# Designing a minibinder against a bacterial phospholipid-binding protein

The target, a bacterial phospholipid-binding protein of the PBP family: MRKAGLILAMLGLSVSLSRAQTFTLKSKDLGGQATIKQVFNGFGCKGENISPQLSWENAPAQTKSFVVTVYDPDAPTGSGWWHWLVFDIPANVNELKSGAGDILKNLIPQGAVQSKTDFGSYGYGGPCPPEGDDFHRYVFTIHALKVEKLGLDKNANPALVGFYLKQNTIAKASVIAYYKR

The starting 69-residue minibinder: EEDEIKPIDLEEFKEKVRKEVDEEDLKYFDEVFEYYKKQYEKMGGKMTYKEFRDNIRTALSNIKKYFPQ

Predicted complex (target, then binder):
Amino acid sequence: MRKAGLILAMLGLSVSLSRAQTFTLKSKDLGGQATIKQVFNGFGCKGENISPQLSWENAPAQTKSFVVTVYDPDAPTGSGWWHWLVFDIPANVNELKSGAGDILKNLIPQGAVQSKTDFGSYGYGGPCPPEGDDFHRYVFTIHALKVEKLGLDKNANPALVGFYLKQNTIAKASVIAYYKR
Amino acid sequence: EEDEIKPIDLEEFKEKVRKEVDEEDLKYFDEVFEYYKKQYEKMGGKMTYKEFRDNIRTALSNIKKYFPQ
């Protein structure tokens, strides 16, 4: 009957290791609220429009590619606001550097695509919630996909990208930055 | 052709697209156009006429939903 105690100890250790292996997204540049560095530059907003650093770890072993999205579900549009979409990120990549959302900086991984946002432009467009609104949630999400390519080009609208993400995502993790002006 | 990457006369383009925009959307037209002009220049002019026009139309449609006043 002492063998049952050893099995429980091994199971306890196994549970602890499993929690440490959870798919996780983090950022050196986000502390829970967006700063002027991430805020959009346009439409009355005077931010620097710098995409935050994003890093992820513990993706499922069968991951074939990643997608990064930034989505505001609180935008008063009836369908939110997609601020950034980066798909076809190779499975061996685990970071996007600060400023990667600027298409001129060549900071996204080779083979990855920055597709059209709800701004109608390519690359990162930061928070710019209407004056007088309460805090908006800016949801930064890493998606681990079971396919290498979504089969879409840079001009796919955000809703179509979202539809393909739902079909192919095997894990995801998010961080939220709040902002209001 | 609209699907080809070729030099775009930005003033002619602006005037053509302005005429296609509903009166209620003109409020933001100049700001949206200026933003996309910068995007076009950052891309080295590597944006088709159709892409440029469609991106502006998308932005105007979305922005009036975002800022409904």

The site consists mostly of loops. The binder's second and third helices meet target F43, W81, the stretch from D118 to Y122, and a proline-rich surface around P76 and P130. Every structure and outcome here comes from prediction rather than experiment. Each mutant is built on the baseline, the best design so far, and compared with it.

## Helix 3 and the aromatic patch

Problem: What happens when M47L, A59F and F67Y are combined?

Solution: The calculation favors this mutant, which becomes the baseline. A59 only grazes target F119, whereas F59 packs against target F43, W81 and F119. Y67 keeps target P130, adds F43, and hydrogen-bonds to R181 and the C128 backbone. L47 stays peripheral. Fuller packing and the new hydroxyl plausibly both contribute, though neither is isolated.

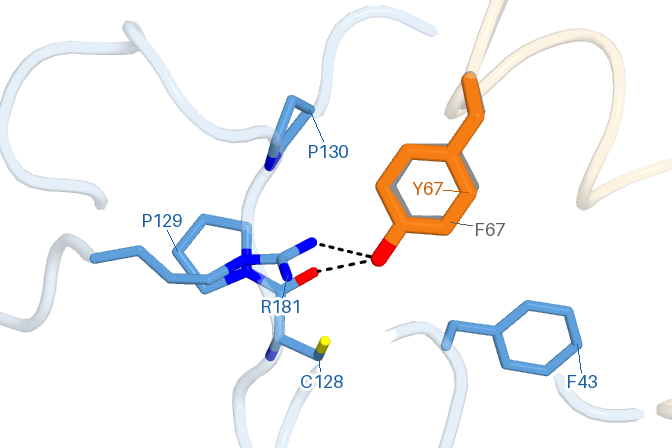
F67Y near target F43, C128, P130 and R181, with the old side chain gray, the new one orange and target residues blue. Each close-up shows one of several predicted models, with close polar atoms joined by dashes; the text follows the consensus of the predictions, so the two can differ.

Problem: How do M43Q, F59L and Y67F fare?

Solution: They are expected to hurt. Q43 gives up methionine's packing on target I103 and Y122, and F67 retains only target P130, losing both hydrogen bonds. L59 reaches the same three aromatics with a smaller side chain. Any of these may matter.

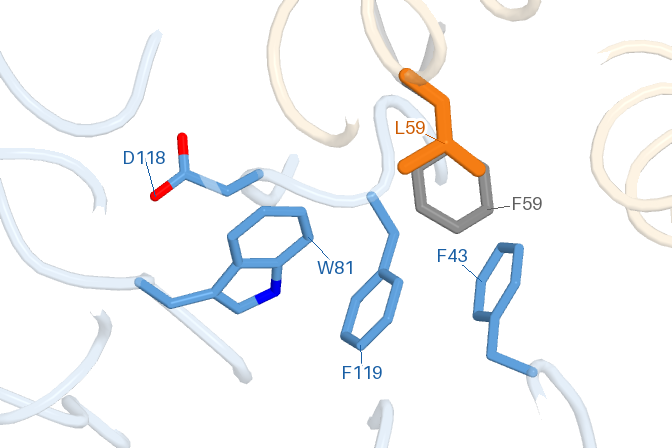
F59L beside target F43, W81 and F119.

Problem: What about N55M, T58Q and F59Q?

Solution: The set is strongly disfavored, with no reliable bound structure. In the baseline, N55 hydrogen-bonds to target K116, Y122 and the G120 backbone, while T58 rests on G120. Putting a polar amide among the aromatics that face F59 is one likely cost.

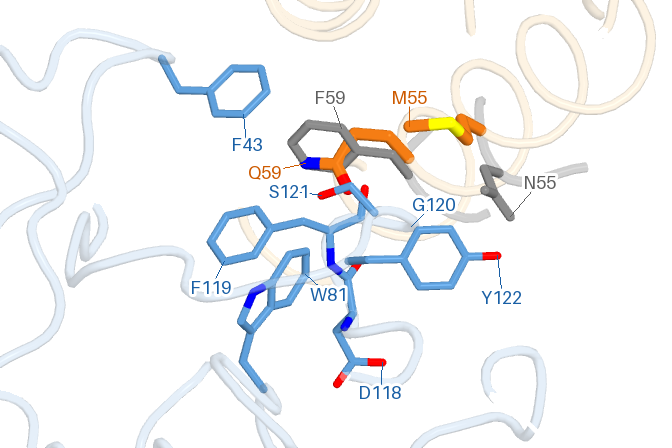
F59Q and N55M with target F43, W81 and D118 through Y122.

## Helix 2 and the target's loops

Problem: What follows from E31N with Y36F?

Solution: The pair is expected to hurt badly, and the binder cannot be placed with confidence. E31 normally packs on target F43 and hydrogen-bonds to its backbone; Y36 bonds to the backbone of target F119, G120 and S121. Asparagine is shorter and phenylalanine lacks the hydroxyl, so both attachments may suffer.

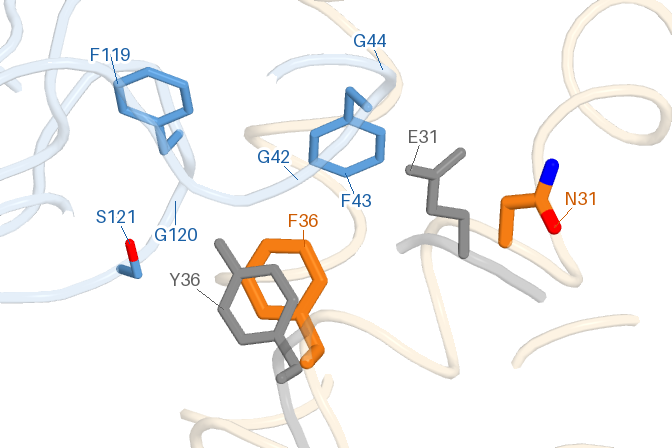
Y36F and E31N near target G42 through G44 and F119 through S121.

Problem: And E31V, Y36M and Y67S?

Solution: Again the calculation strongly disfavors the mutant, leaving its placement uncertain. Valine and methionine are poor substitutes for hydrogen-bonding side chains, and serine has no ring to lay on target F43 and P130. Their separate costs are unknown.

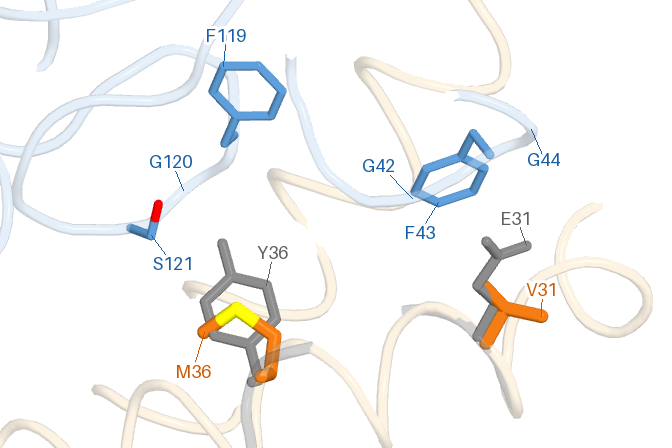
Y36M and E31V, laid onto the earlier design's pose, near target F43 and F119 through S121.

Problem: What do Y35R, M43I and N62H do?

Solution: A large setback is predicted, with no dependable complex. Baseline Y35 lies on target F40 and S121, M43 on target I103 and Y122, and N62 against target W81 and D118. With three contact points altered, no single mutation can be blamed.

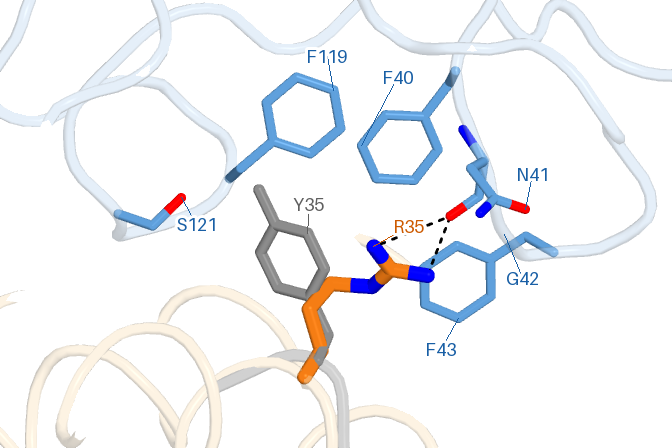
Y35R near target F40, F43, F119 and S121.

## The proline-rich surface and nearby loops

Problem: What is the effect of Y66D alone?

Solution: It is heavily disfavored, and no convincing binding mode remains. Y66 nestles among target A75, P76, T77, W81, C128, P129 and P130, and hydrogen-bonds to the C128 backbone. Aspartate presumably leaves this space underfilled and brings negative charge near target D72.

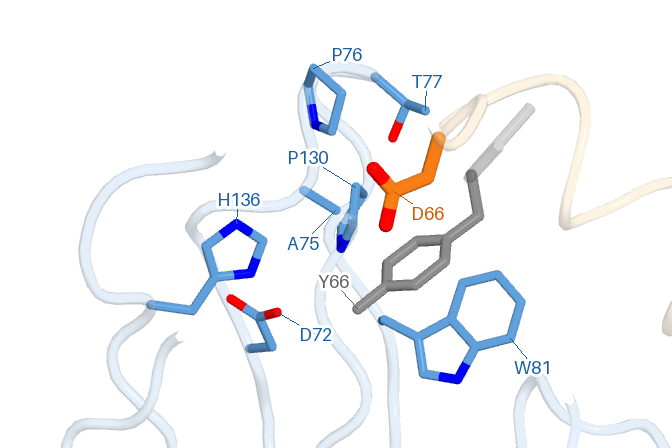
Y66D among target D72, P76, W81, P130 and H136.

Problem: How does E31D with K46Q compare?

Solution: This pair is expected to hurt greatly; the model cannot settle on a complex. K46 has no persistent target contact, so suspicion falls on position 31. Aspartate keeps the charge but may be too short to reach the target F43 backbone.

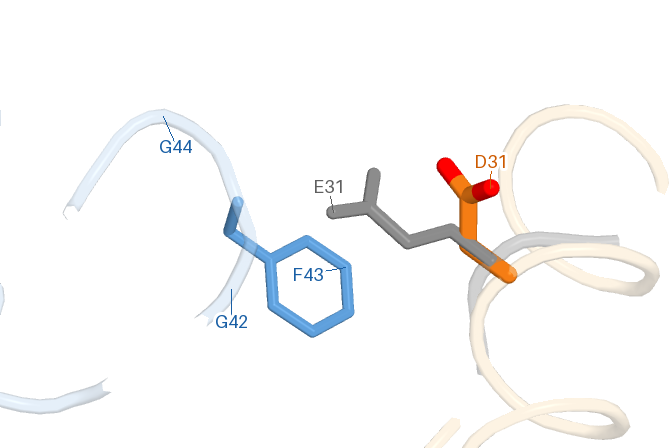
E31D beside target G42, F43 and G44.

Problem: What does K65A change?

Solution: The calculation disfavors it. Both lysine and alanine pack on target T77, so the contacts offer no clear explanation.

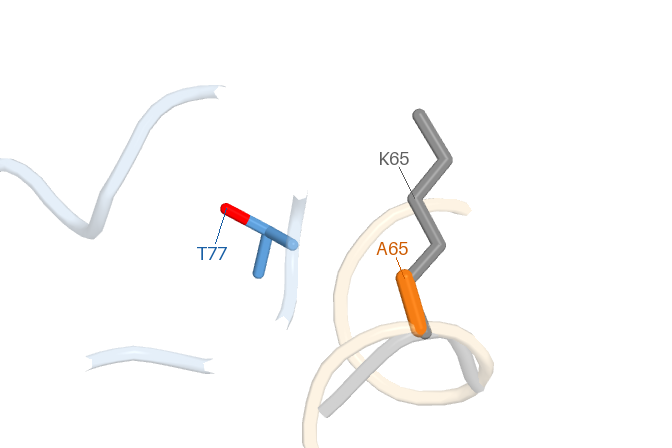
K65A beside target T77.

Problem: What about F59V with Y66V?

Solution: Together they are strongly disfavored. V59 loses target W81, while V66 keeps only target W81 and P130 and forfeits the backbone hydrogen bond. Valine is hydrophobic but probably too small to replace these rings.

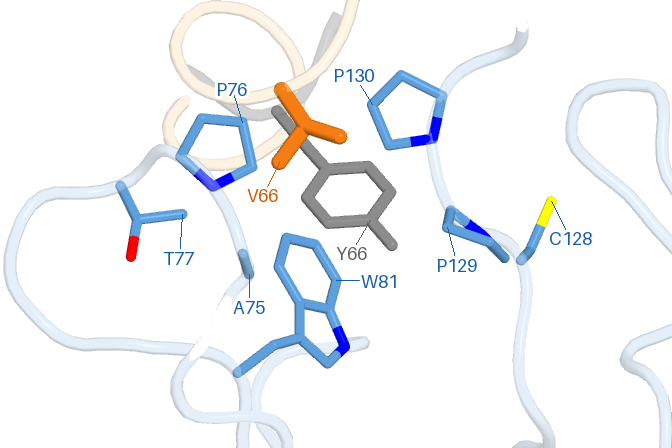
Y66V near target P76, T77, W81 and C128 through P130.

## The helices along target K116 to Y122

Problem: How do Y28W and N55I fare?

Solution: The calculation is essentially indifferent, so the baseline stays. W28 packs on target F43 as tyrosine does. I55 trades asparagine's hydrogen bonds for packing on target G120 and S121, suggesting that those bonds are replaceable, at least alongside W28.

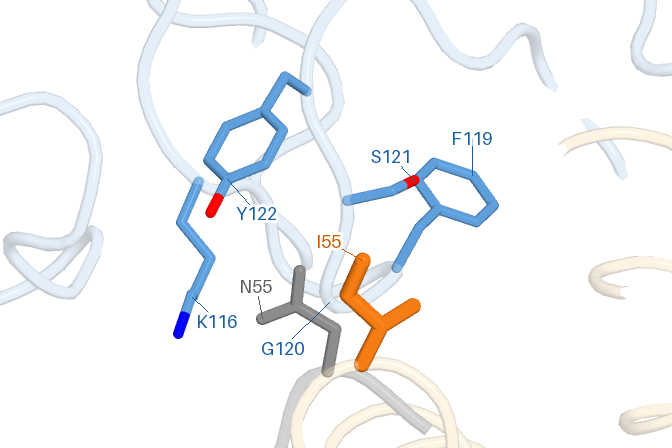
N55I near target K116 and F119 through Y122.

Problem: What comes of V21L with I56V?

Solution: They are expected to help, and both enter the baseline. Neither position steadily contacts the target, before or after. Elsewhere, binder E31 gains target G42, Q39 gains target I103, and Y35 moves its hydrogen bond from target S121 to the N41 backbone. Altered internal packing may reposition helix 2, but that is an inference.

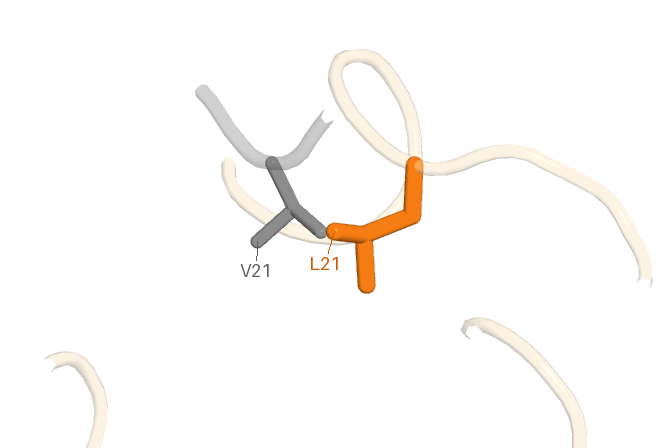
V21L, with the old binder laid onto the new pose and no target residue close enough to draw.

Problem: What does M43L do?

Solution: It is disfavored. Methionine in this baseline packs on target Y122 and K154; leucine packs on I103 and Y122, while binder Q39 loses I103. The unbranched, flexible methionine may fit this edge better.

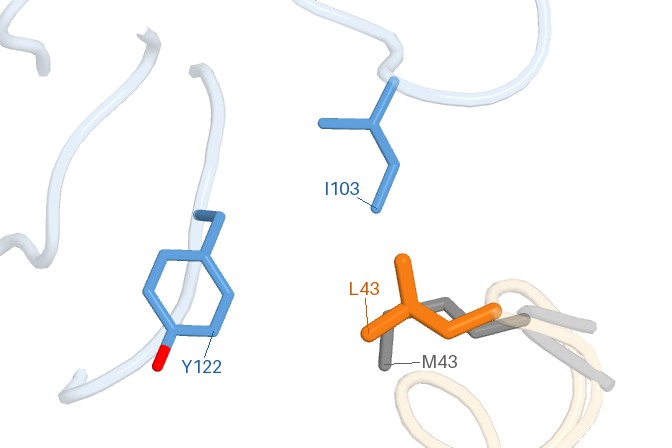
M43L near target I103 and Y122, with the old binder laid onto the new pose.

Problem: And N62H on its own?

Solution: The mutation is expected to hurt. Histidine preserves the packing on target W81 and D118 and the bond to the D118 backbone, but loses asparagine's hydrogen bond to the D118 side chain. The amide seems better shaped to make both.

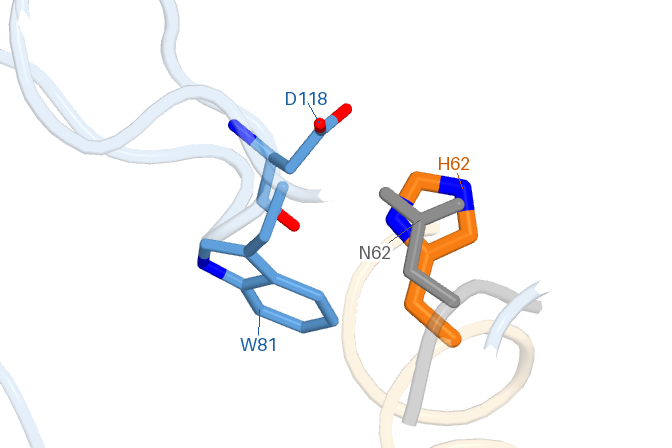
N62H beside target W81 and D118.

Problem: What is the effect of Y36Q?

Solution: The calculation strongly favors it, and it joins the baseline. Y36 packs on target G120 and S121 and bonds to the F119 backbone. Q36 gives up that packing but bonds to the backbone of both F119 and G120. Binder Y35 now packs on target F119 and S121 and hydrogen-bonds to S121. A slimmer polar side chain plausibly suits the exposed backbone and lets its neighbor settle in.

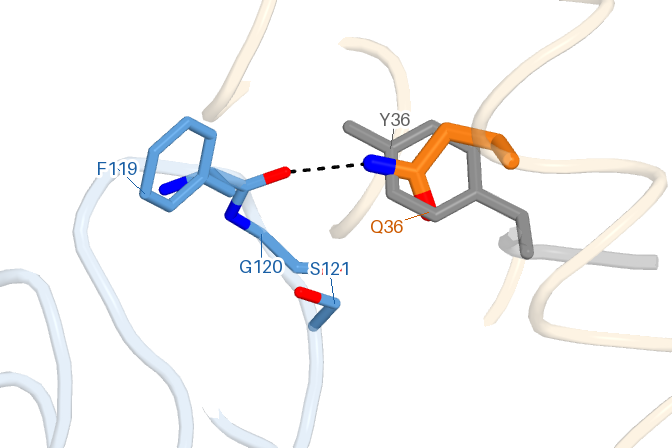
Y36Q beside target F119, G120 and S121.

## The whole interface

The best design carries V21L, Y36Q, M47L, I56V, A59F and F67Y. It is strongly favored over the start, with a confidently predicted interface.

Its sequence: EEDEIKPIDLEEFKEKVRKELDEEDLKYFDEVFEYQKKQYEKMGGKLTYKEFRDNVRTFLSNIKKYYPQ

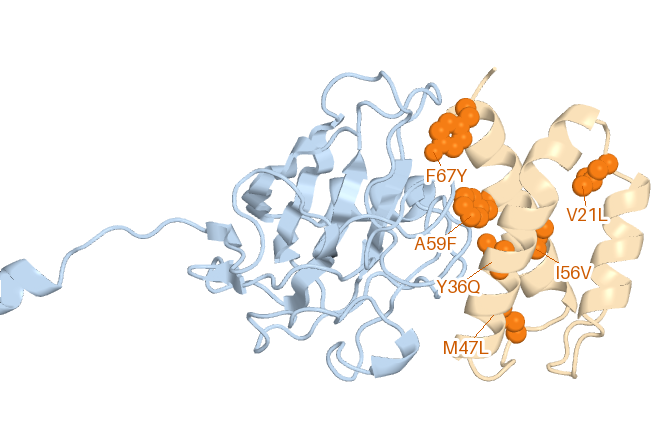
The final complex, with the target pale blue, the binder pale orange and side chains that differ from the start as orange spheres.

The predictions favor aromatic rings at the binder's main packing positions: Y66 against the target's proline-rich surface, F59 against target F43, W81 and F119, and Y67 against target F43 and P130. Only Y66 is tested alone.

Along the target's loops, they favor polar side chains of suitable reach: Q36 for the F119 and G120 backbone, N62 for D118, and probably E31 for the F43 backbone, although E31 never changes by itself. Binder Y35 adds both packing and a hydrogen bond at target S121. At the edges, M43 is preferred to leucine and K65 to alanine, while position 55 appears more tolerant.

The predictions argue against small or charged replacements for the central rings, a shortened side chain at 31, histidine at 62, and probably side chains at 36 that cannot hydrogen-bond to the target's backbone.